# Editing a helical minibinder against a Panagrolaimus fascin domain

The starting design is a 72-residue minibinder that lays its second and third helices against a fascin domain-containing protein from Panagrolaimus. Every structure and every verdict on binding here comes from prediction, not measurement.

Target: MFHHQRHHQQHGHHETTYIKGNNGKFVTSQNGEKPMECSAPHTKEWEHFTIEELSNGKVALKCMGKYVSSENGDKPMTCNRDSVGDWETFEMITHPDGSFSLKGNNGKYVCSQNGDQPMTCAAPQMKEWEMFHRH

Starting design: MGRYEEIFKEALREIRDEDGIREFMRFLMELFEEVEDEEEKEEIRRAFIVLKEALGKSPEERREILEEFISQ

Predicted starting complex, target first:
Amino acid sequence: MFHHQRHHQQHGHHETTYIKGNNGKFVTSQNGEKPMECSAPHTKEWEHFTIEELSNGKVALKCMGKYVSSENGDKPMTCNRDSVGDWETFEMITHPDGSFSLKGNNGKYVCSQNGDQPMTCAAPQMKEWEMFHRH
Amino acid sequence: MGRYEEIFKEALREIRDEDGIREFMRFLMELFEEVEDEEEKEEIRRAFIVLKEALGKSPEERREILEEFISQ
């Protein structure tokens, strides 16, 4: 009789939520048609994200059936990818107050731009604009 | 009294500006990732929330917020 270990999927492998920035507005996928923004005043389908836990302990974010991409920090973030590659993989860092940050494959952080510009994954450190809350 | 409470209060007394607040918040974020004890996590959480409230305030308001926490 053999013992074997296997990875158990944890509770929260798929978690669906609205994501609120430091400015009190919600992250919107823009239905994948425009760069993402942290500017939505209400919560509808374009703001309803699924956070999927990946096998390496990192996460991918999905909205309207498409994945969020950091765009490697080279241009504003999008939510229009059909699959998860390096640019669609984030490390979720949970902070003491229950807020979180997302670190892209490029080692930079997702930034709300305070809702004034499209979101980017280019911040070198975590400040207020890189902190988000589940709602 | 918890493990960190007096240490955090001493550090809070030394904060002079927003850069000091941000540096201590970063330290607390790193410590929170390392600590497994729930009571210690709660101590870190309380200090972090106070710093976050103080961030962006005038020097006078910031002092009032930090001193209220320290006095508890």

On binder helix 2, R22 forms a salt bridge with target E128, R26 hydrogen-bonds to target Q125, M29 rests against target H95 and M131, and F32 covers target H95 and P96. From helix 3, I44, R45 and F48 gather around the same proline, with R45 also bonding to its backbone and F48 extending to target D97. Binder K52 pairs with D97 and hydrogen-bonds to target H133, while L55, in a loop, leans on target E128.

Edits always refer to binder residues. Each variant is made from, and compared with, the baseline, meaning the best design so far.

## Helices 2 and 3 along target I93 to D97

There is reason to expect that F32Y makes binding neither stronger nor weaker. Tyrosine covers target H95 and P96 as phenylalanine does, and its hydroxyl finds no partner. Binder R45 loses its hydrogen bond to the P96 backbone at no evident cost. The baseline keeps F32.

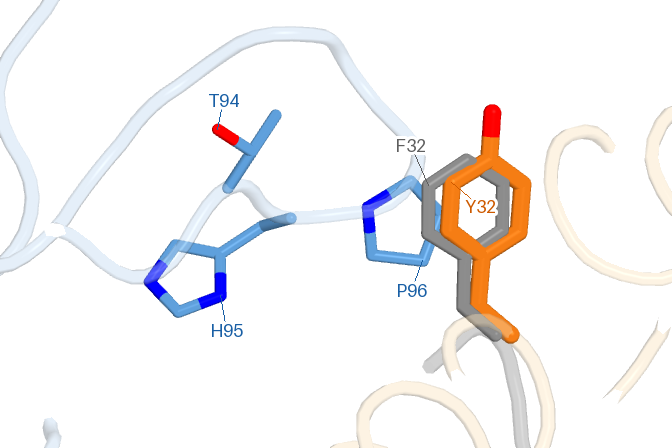
F32Y beside target T94, H95 and P96, with the old side chain in gray, the new one in orange and target residues in blue. Only one of the repeated predictions is pictured each time, with dashes for its possible hydrogen bonds; the text counts only contacts that most of the models share.

Our calculations indicate that K52Y strongly disfavors complex formation. Lysine offers a positive charge to target D97 and a hydrogen bond to H133; with tyrosine, the binder has no reliable placement. A neutral ring cannot replace a salt bridge, which is the likely reason, and K52 stays.

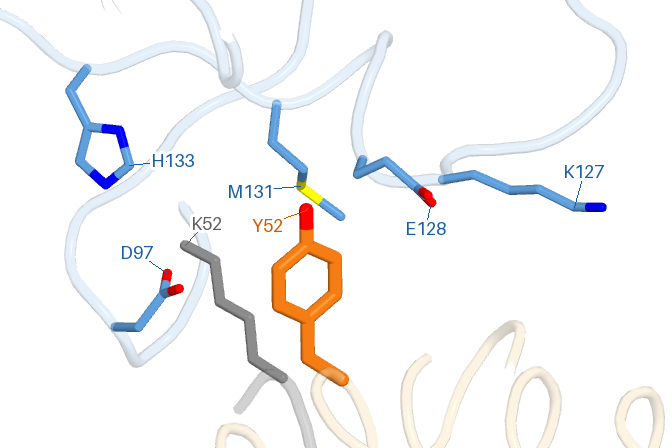
K52Y with target D97, E128, M131 and H133.

The E33Y variant is predicted to be a weaker binder than the baseline. The helix 2 glutamate only grazes target I93, yet with tyrosine the docking becomes uncertain. So slight an original contact does not explain the loss. The edit is dropped.

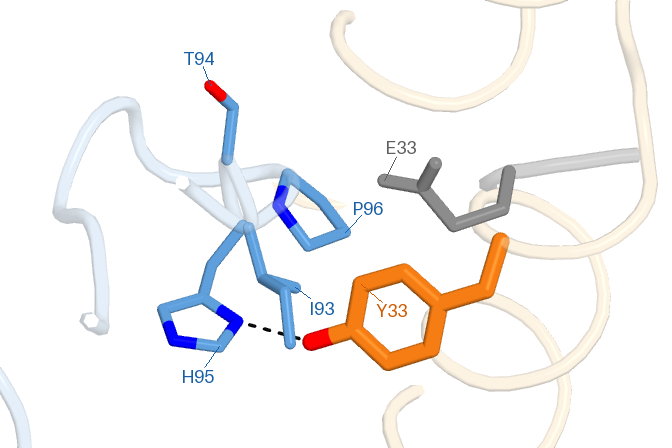
E33Y alongside target I93 to P96.

The binder with L28F/M29Q/F32P falls far short of the baseline in the model. Beforehand, L28 brushes target P96, M29 meets H95 and M131, and F32 covers H95 and P96; afterwards, no dependable complex emerges. Proline may disrupt helix 2, but its effect cannot be separated from the other edits, and none is kept.

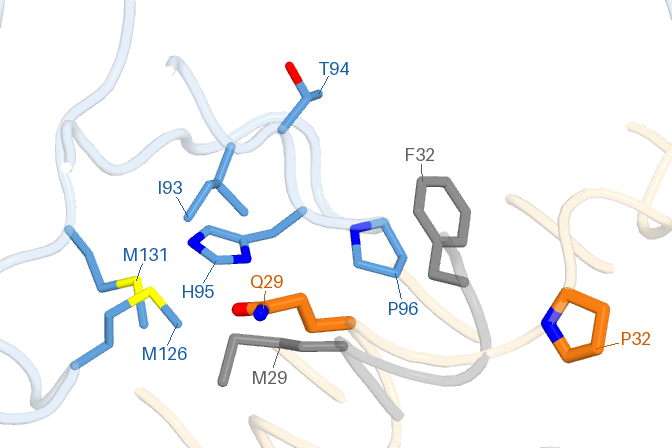
M29Q and F32P with target H95, P96, M126 and M131.

With E33M, the predicted hold on the target is essentially unchanged. Methionine skims target I93 just as glutamate does, so the more hydrophobic side chain apparently buries too little surface to help. The baseline keeps E33.

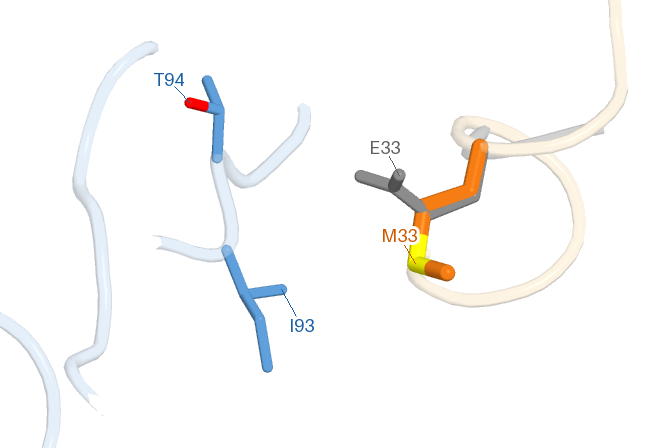
E33M next to target I93 and T94.

## The binder's N-terminus and the contact with target P96

It seems from the modelling that the R3K variant binds about as strongly as the baseline. Neither side chain makes a lasting target contact from this N-terminal loop, and the positive charge is preserved. R3 stays.

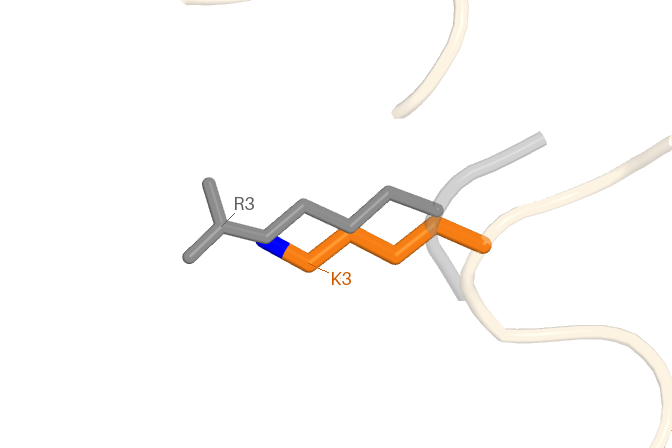
R3K, with no target residue near enough to draw.

F32N is expected to leave binding about where it is, and is not adopted. The smaller, polar asparagine still touches target P96 but gives up H95. Binder R22 trades its salt bridge with target E128 for hydrogen bonding and packing with Q125, binder R26 and R45 lose their hydrogen bonds, and binder I49 reaches target D97. Taken with F32Y, this suggests that position 32 tolerates a ring without needing one.

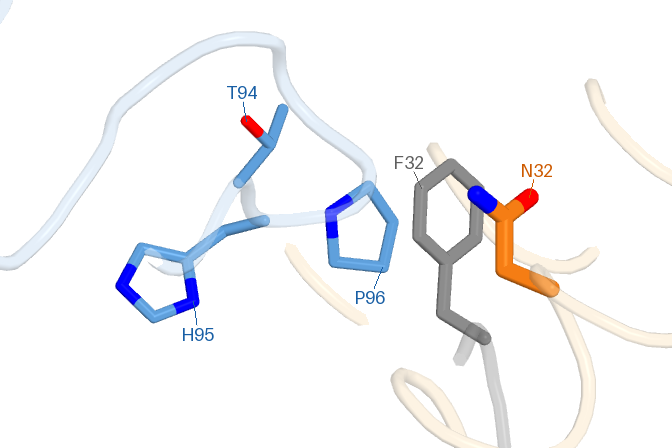
F32N beside target T94, H95 and P96.

## Target Q125 to E128 and the wider binding face

The calculations indicate that R22Y greatly favors complex formation. On helix 2, the arginine's salt bridge with target E128 gives way to a tyrosine that lies against target K127 and hydrogen-bonds to the E128 backbone. Binder M25 also settles onto target M131, while F32 leaves target H95. A ring plausibly suits the long hydrocarbon stem of lysine, and may be worth more than a charge pair competing with water. R22Y enters the baseline.

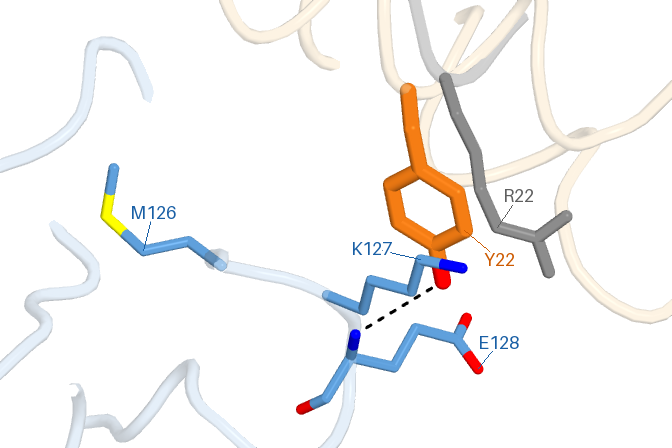
R22Y with target M126, K127 and E128.

The Y22G/F32M/K52I variant is computed to be a far weaker binder than the new baseline, and is discarded. Glycine removes the ring from target K127, methionine replaces the ring on target P96, and isoleucine removes the charge facing target D97. No convincing bound arrangement remains. The changes at 22 and 52 are the natural suspects, though neither is isolated here.

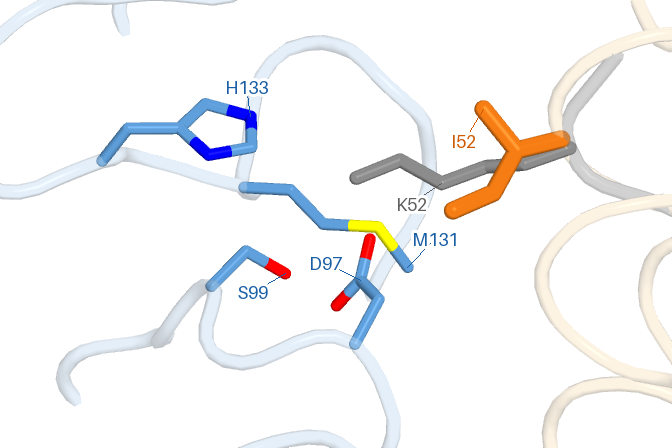
K52I, laid onto the earlier design's pose, with target D97, S99, M131 and H133.

## Helix 1 and positions along the binding helices

The binder with E14K matches the baseline in predicted binding. Position 14 lies on helix 1 and has no persistent target contact with either charge, which probably explains the indifference. E14 stays.

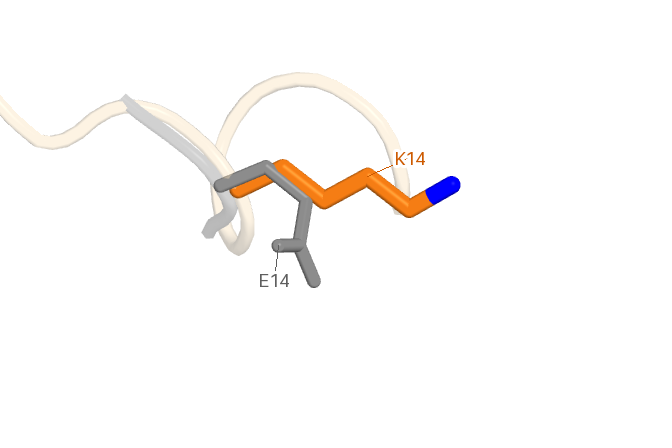
E14K, with no target residue within drawing range.

With R26K/E33A/F48M, the modelled hold on the target loosens sharply. In the baseline, R26 bonds to target Q125, E33 has no regular partner, and F48 spans target H95, P96 and D97. The variant cannot be placed with confidence. A shorter hydrogen-bond donor and a missing ring could both contribute, and all three edits are set aside.

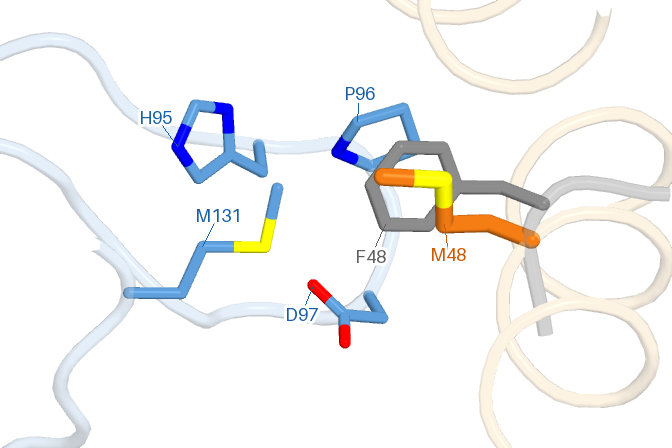
F48M with target H95, P96, D97 and M131.

The E33K variant appears, by prediction, to bind less strongly than the baseline. Neither glutamate nor lysine holds a steady contact with the target, so the contacts do not account for the cost of this charge reversal. It is not kept.

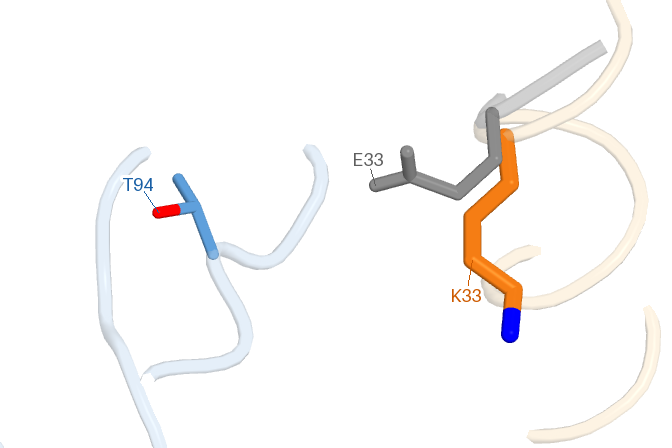
E33K near target T94.

There is reason to expect that D19E/R26Y/E33N makes binding stronger. All three edits lie on helix 2. Y26 hydrogen-bonds to the backbone of target M126, replacing the arginine's bond to Q125. Position 19 loses a faint touch on target K127, and position 33 still has no consistent partner. The new backbone bond resembles that made by Y22 and is a plausible contributor, but the credit belongs to the set, which joins the baseline whole.

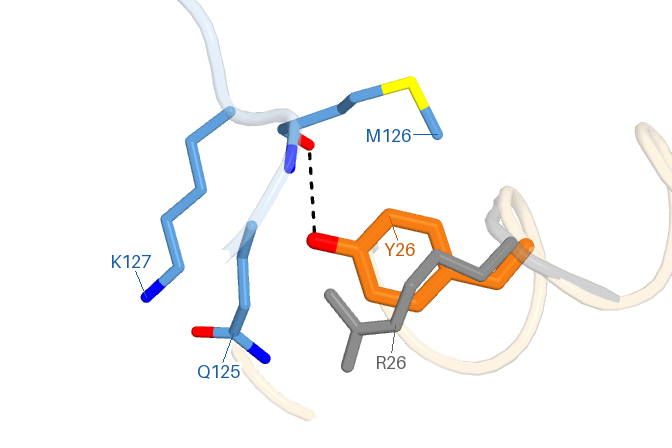
R26Y with target Q125, M126 and K127.

## Target H95 to D97 and the loop beside target E128

Our calculations indicate that M29F/F32M/K52H heavily disfavors complex formation. The baseline has M29 on target H95, F32 on P96, and K52 paired with D97 while resting on M131; the variant has no trustworthy pose. Histidine is shorter than lysine and mostly uncharged, and phenylalanine may crowd H95, although the causes cannot be untangled. The baseline stands.

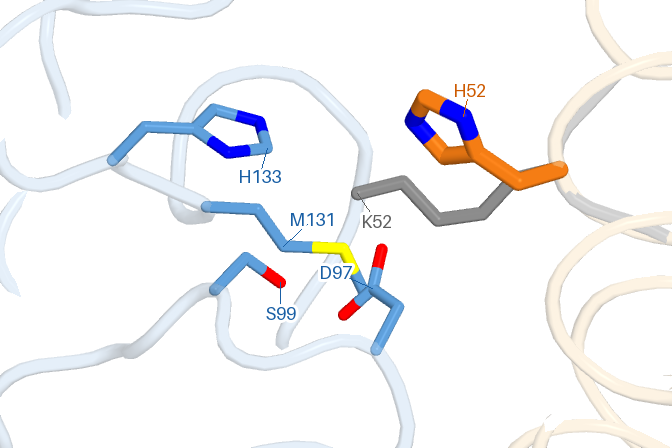
K52H, overlaid on the earlier design's pose, with target D97, S99, M131 and H133.

The L55Q variant is a weaker predicted binder than the baseline. The loop leucine lies against target E128, whereas glutamine makes no stable contact. Binder Y22 and Y26 lose their bonds to the target backbone, and M25 leaves target M131. New contacts from Y22 to target Q125, F32 to target H95 and N33 to the target T94 backbone do not compensate. Leucine's nonpolar packing may steady this end of the interface, and L55 stays.

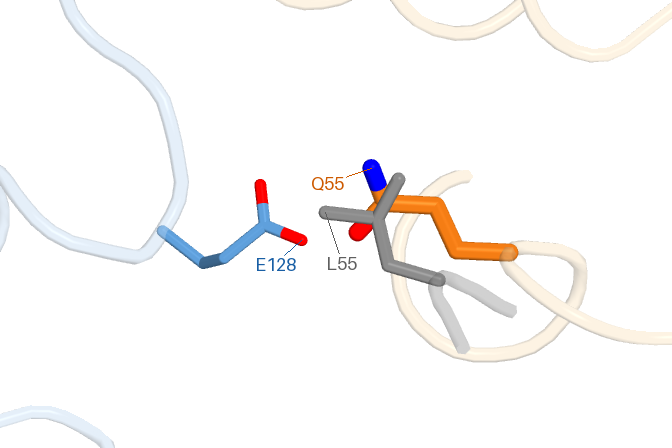
L55Q beside target E128.

The binder with M29T is predicted to outbind the baseline. Methionine simply rests against target H95, while threonine keeps that contact from helix 2 and adds a hydrogen bond to it. Binder N33 gains a bond to the target T94 backbone, although Y22 loses its bond to the target E128 backbone and I49 leaves target D97. A short hydroxyl-bearing side chain seems well matched to histidine, which can both donate and accept hydrogen bonds. M29T is carried forward.

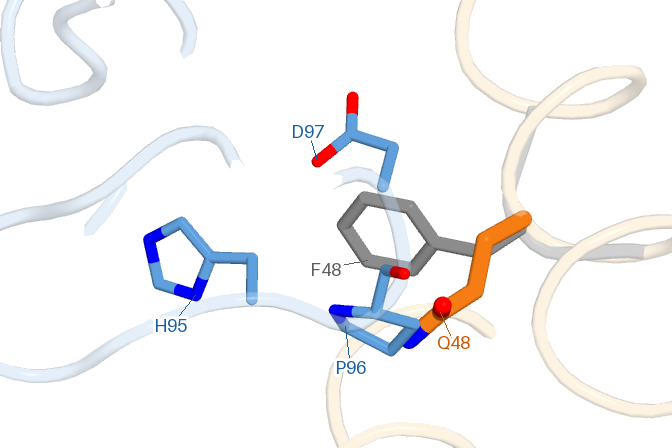
F48Q, laid onto the earlier design's pose, with target H95, P96 and D97.



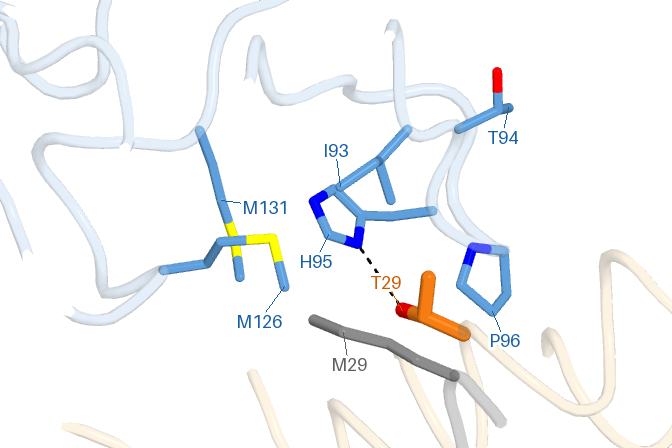
M29T with target T94, H95, P96 and M131.

That baseline follows a test of F48Q, made just before M29T and against the design that still has M29. With F48Q, the computed hold on the target loosens drastically. The helix 3 phenylalanine lies across target H95, P96 and D97, and with glutamine no well-defined complex is found. A flexible polar amide is probably a poor substitute for a flat ring against proline, so F48 is retained.

Against the baseline carrying M29T, the F48M variant seems to bind less strongly in the model. Methionine keeps target P96 and D97 but loses H95. Binder K52 gains packing against D97 and a hydrogen bond to target S99, without making up the difference. Hydrophobicity alone appears to do only part of the ring's job, and the edit is dropped.

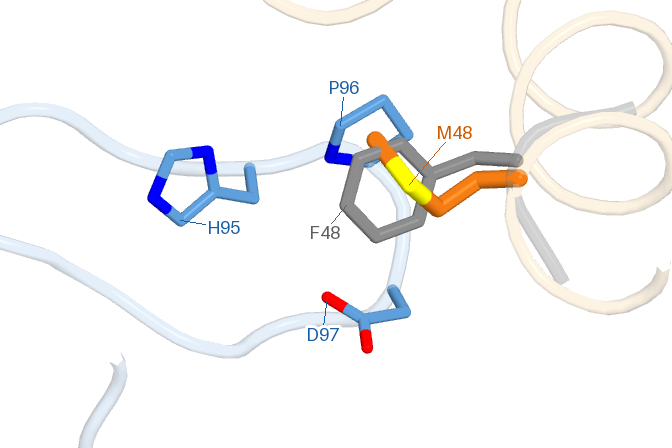
F48M beside target H95, P96 and D97.

F48Y is expected to make binding neither stronger nor weaker. Tyrosine spans target H95, P96 and D97 as phenylalanine does; binder K52 gains packing on D97, and M25 slips off target M131. Set beside glutamine and methionine, this points to the aromatic ring as the useful feature. The baseline keeps F48.

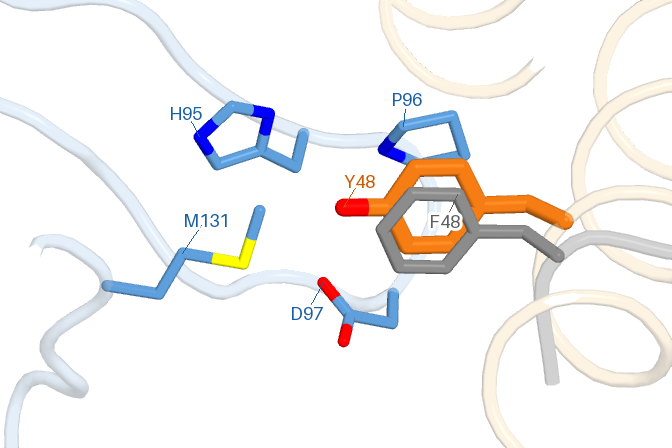
F48Y with target H95, P96, D97 and M131.

## The whole interface

The best design carries D19E/R22Y/R26Y/M29T/E33N. It is predicted to bind far better than the starting design, with a confidently modelled interface.

Final design: MGRYEEIFKEALREIRDEEGIYEFMYFLTELFNEVEDEEEKEEIRRAFIVLKEALGKSPEERREILEEFISQ

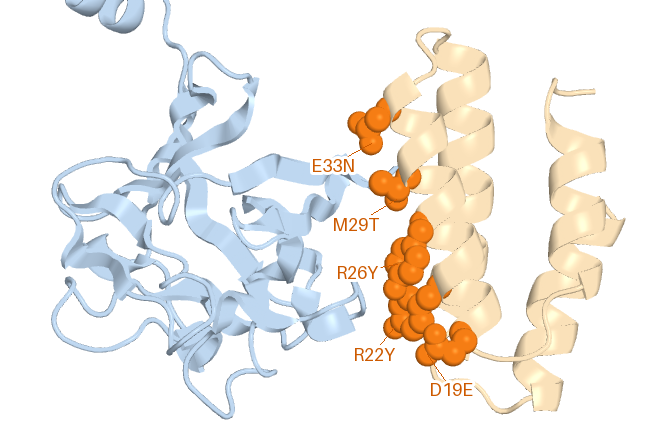
The final complex, with the target in pale blue, the binder in pale orange and side chains that differ from the start as orange spheres.

Around target H95 to D97, the predictions favor an aromatic ring at binder position 48, either phenylalanine or tyrosine, and a lysine at 52 to pair with D97. They prefer threonine to methionine at 29, where it both touches and hydrogen-bonds to H95. Binder F32, I44 and R45 complete the packing around target P96, with position 32 also tolerating tyrosine or asparagine in the starting design.

Around target M126 to M131, they favor tyrosine at binder position 22 against K127 and leucine at 55, with binder M25 lying on M131. Binder E19, Y26 and N33 are favored as a group. In the final model, E19 forms a salt bridge with target K127, Y26 lies against target M126 and bonds to its backbone, and N33 bonds to the backbone of target T94.

The predictions argue against removing the ring at 48, replacing the lysine at 52 with a neutral side chain, placing glutamine at 55, or placing tyrosine or lysine at 33. Proline within helix 2 is also suspect, though it is tested only alongside other edits. The edits at positions 3 and 14, away from the target, bring no predicted gain.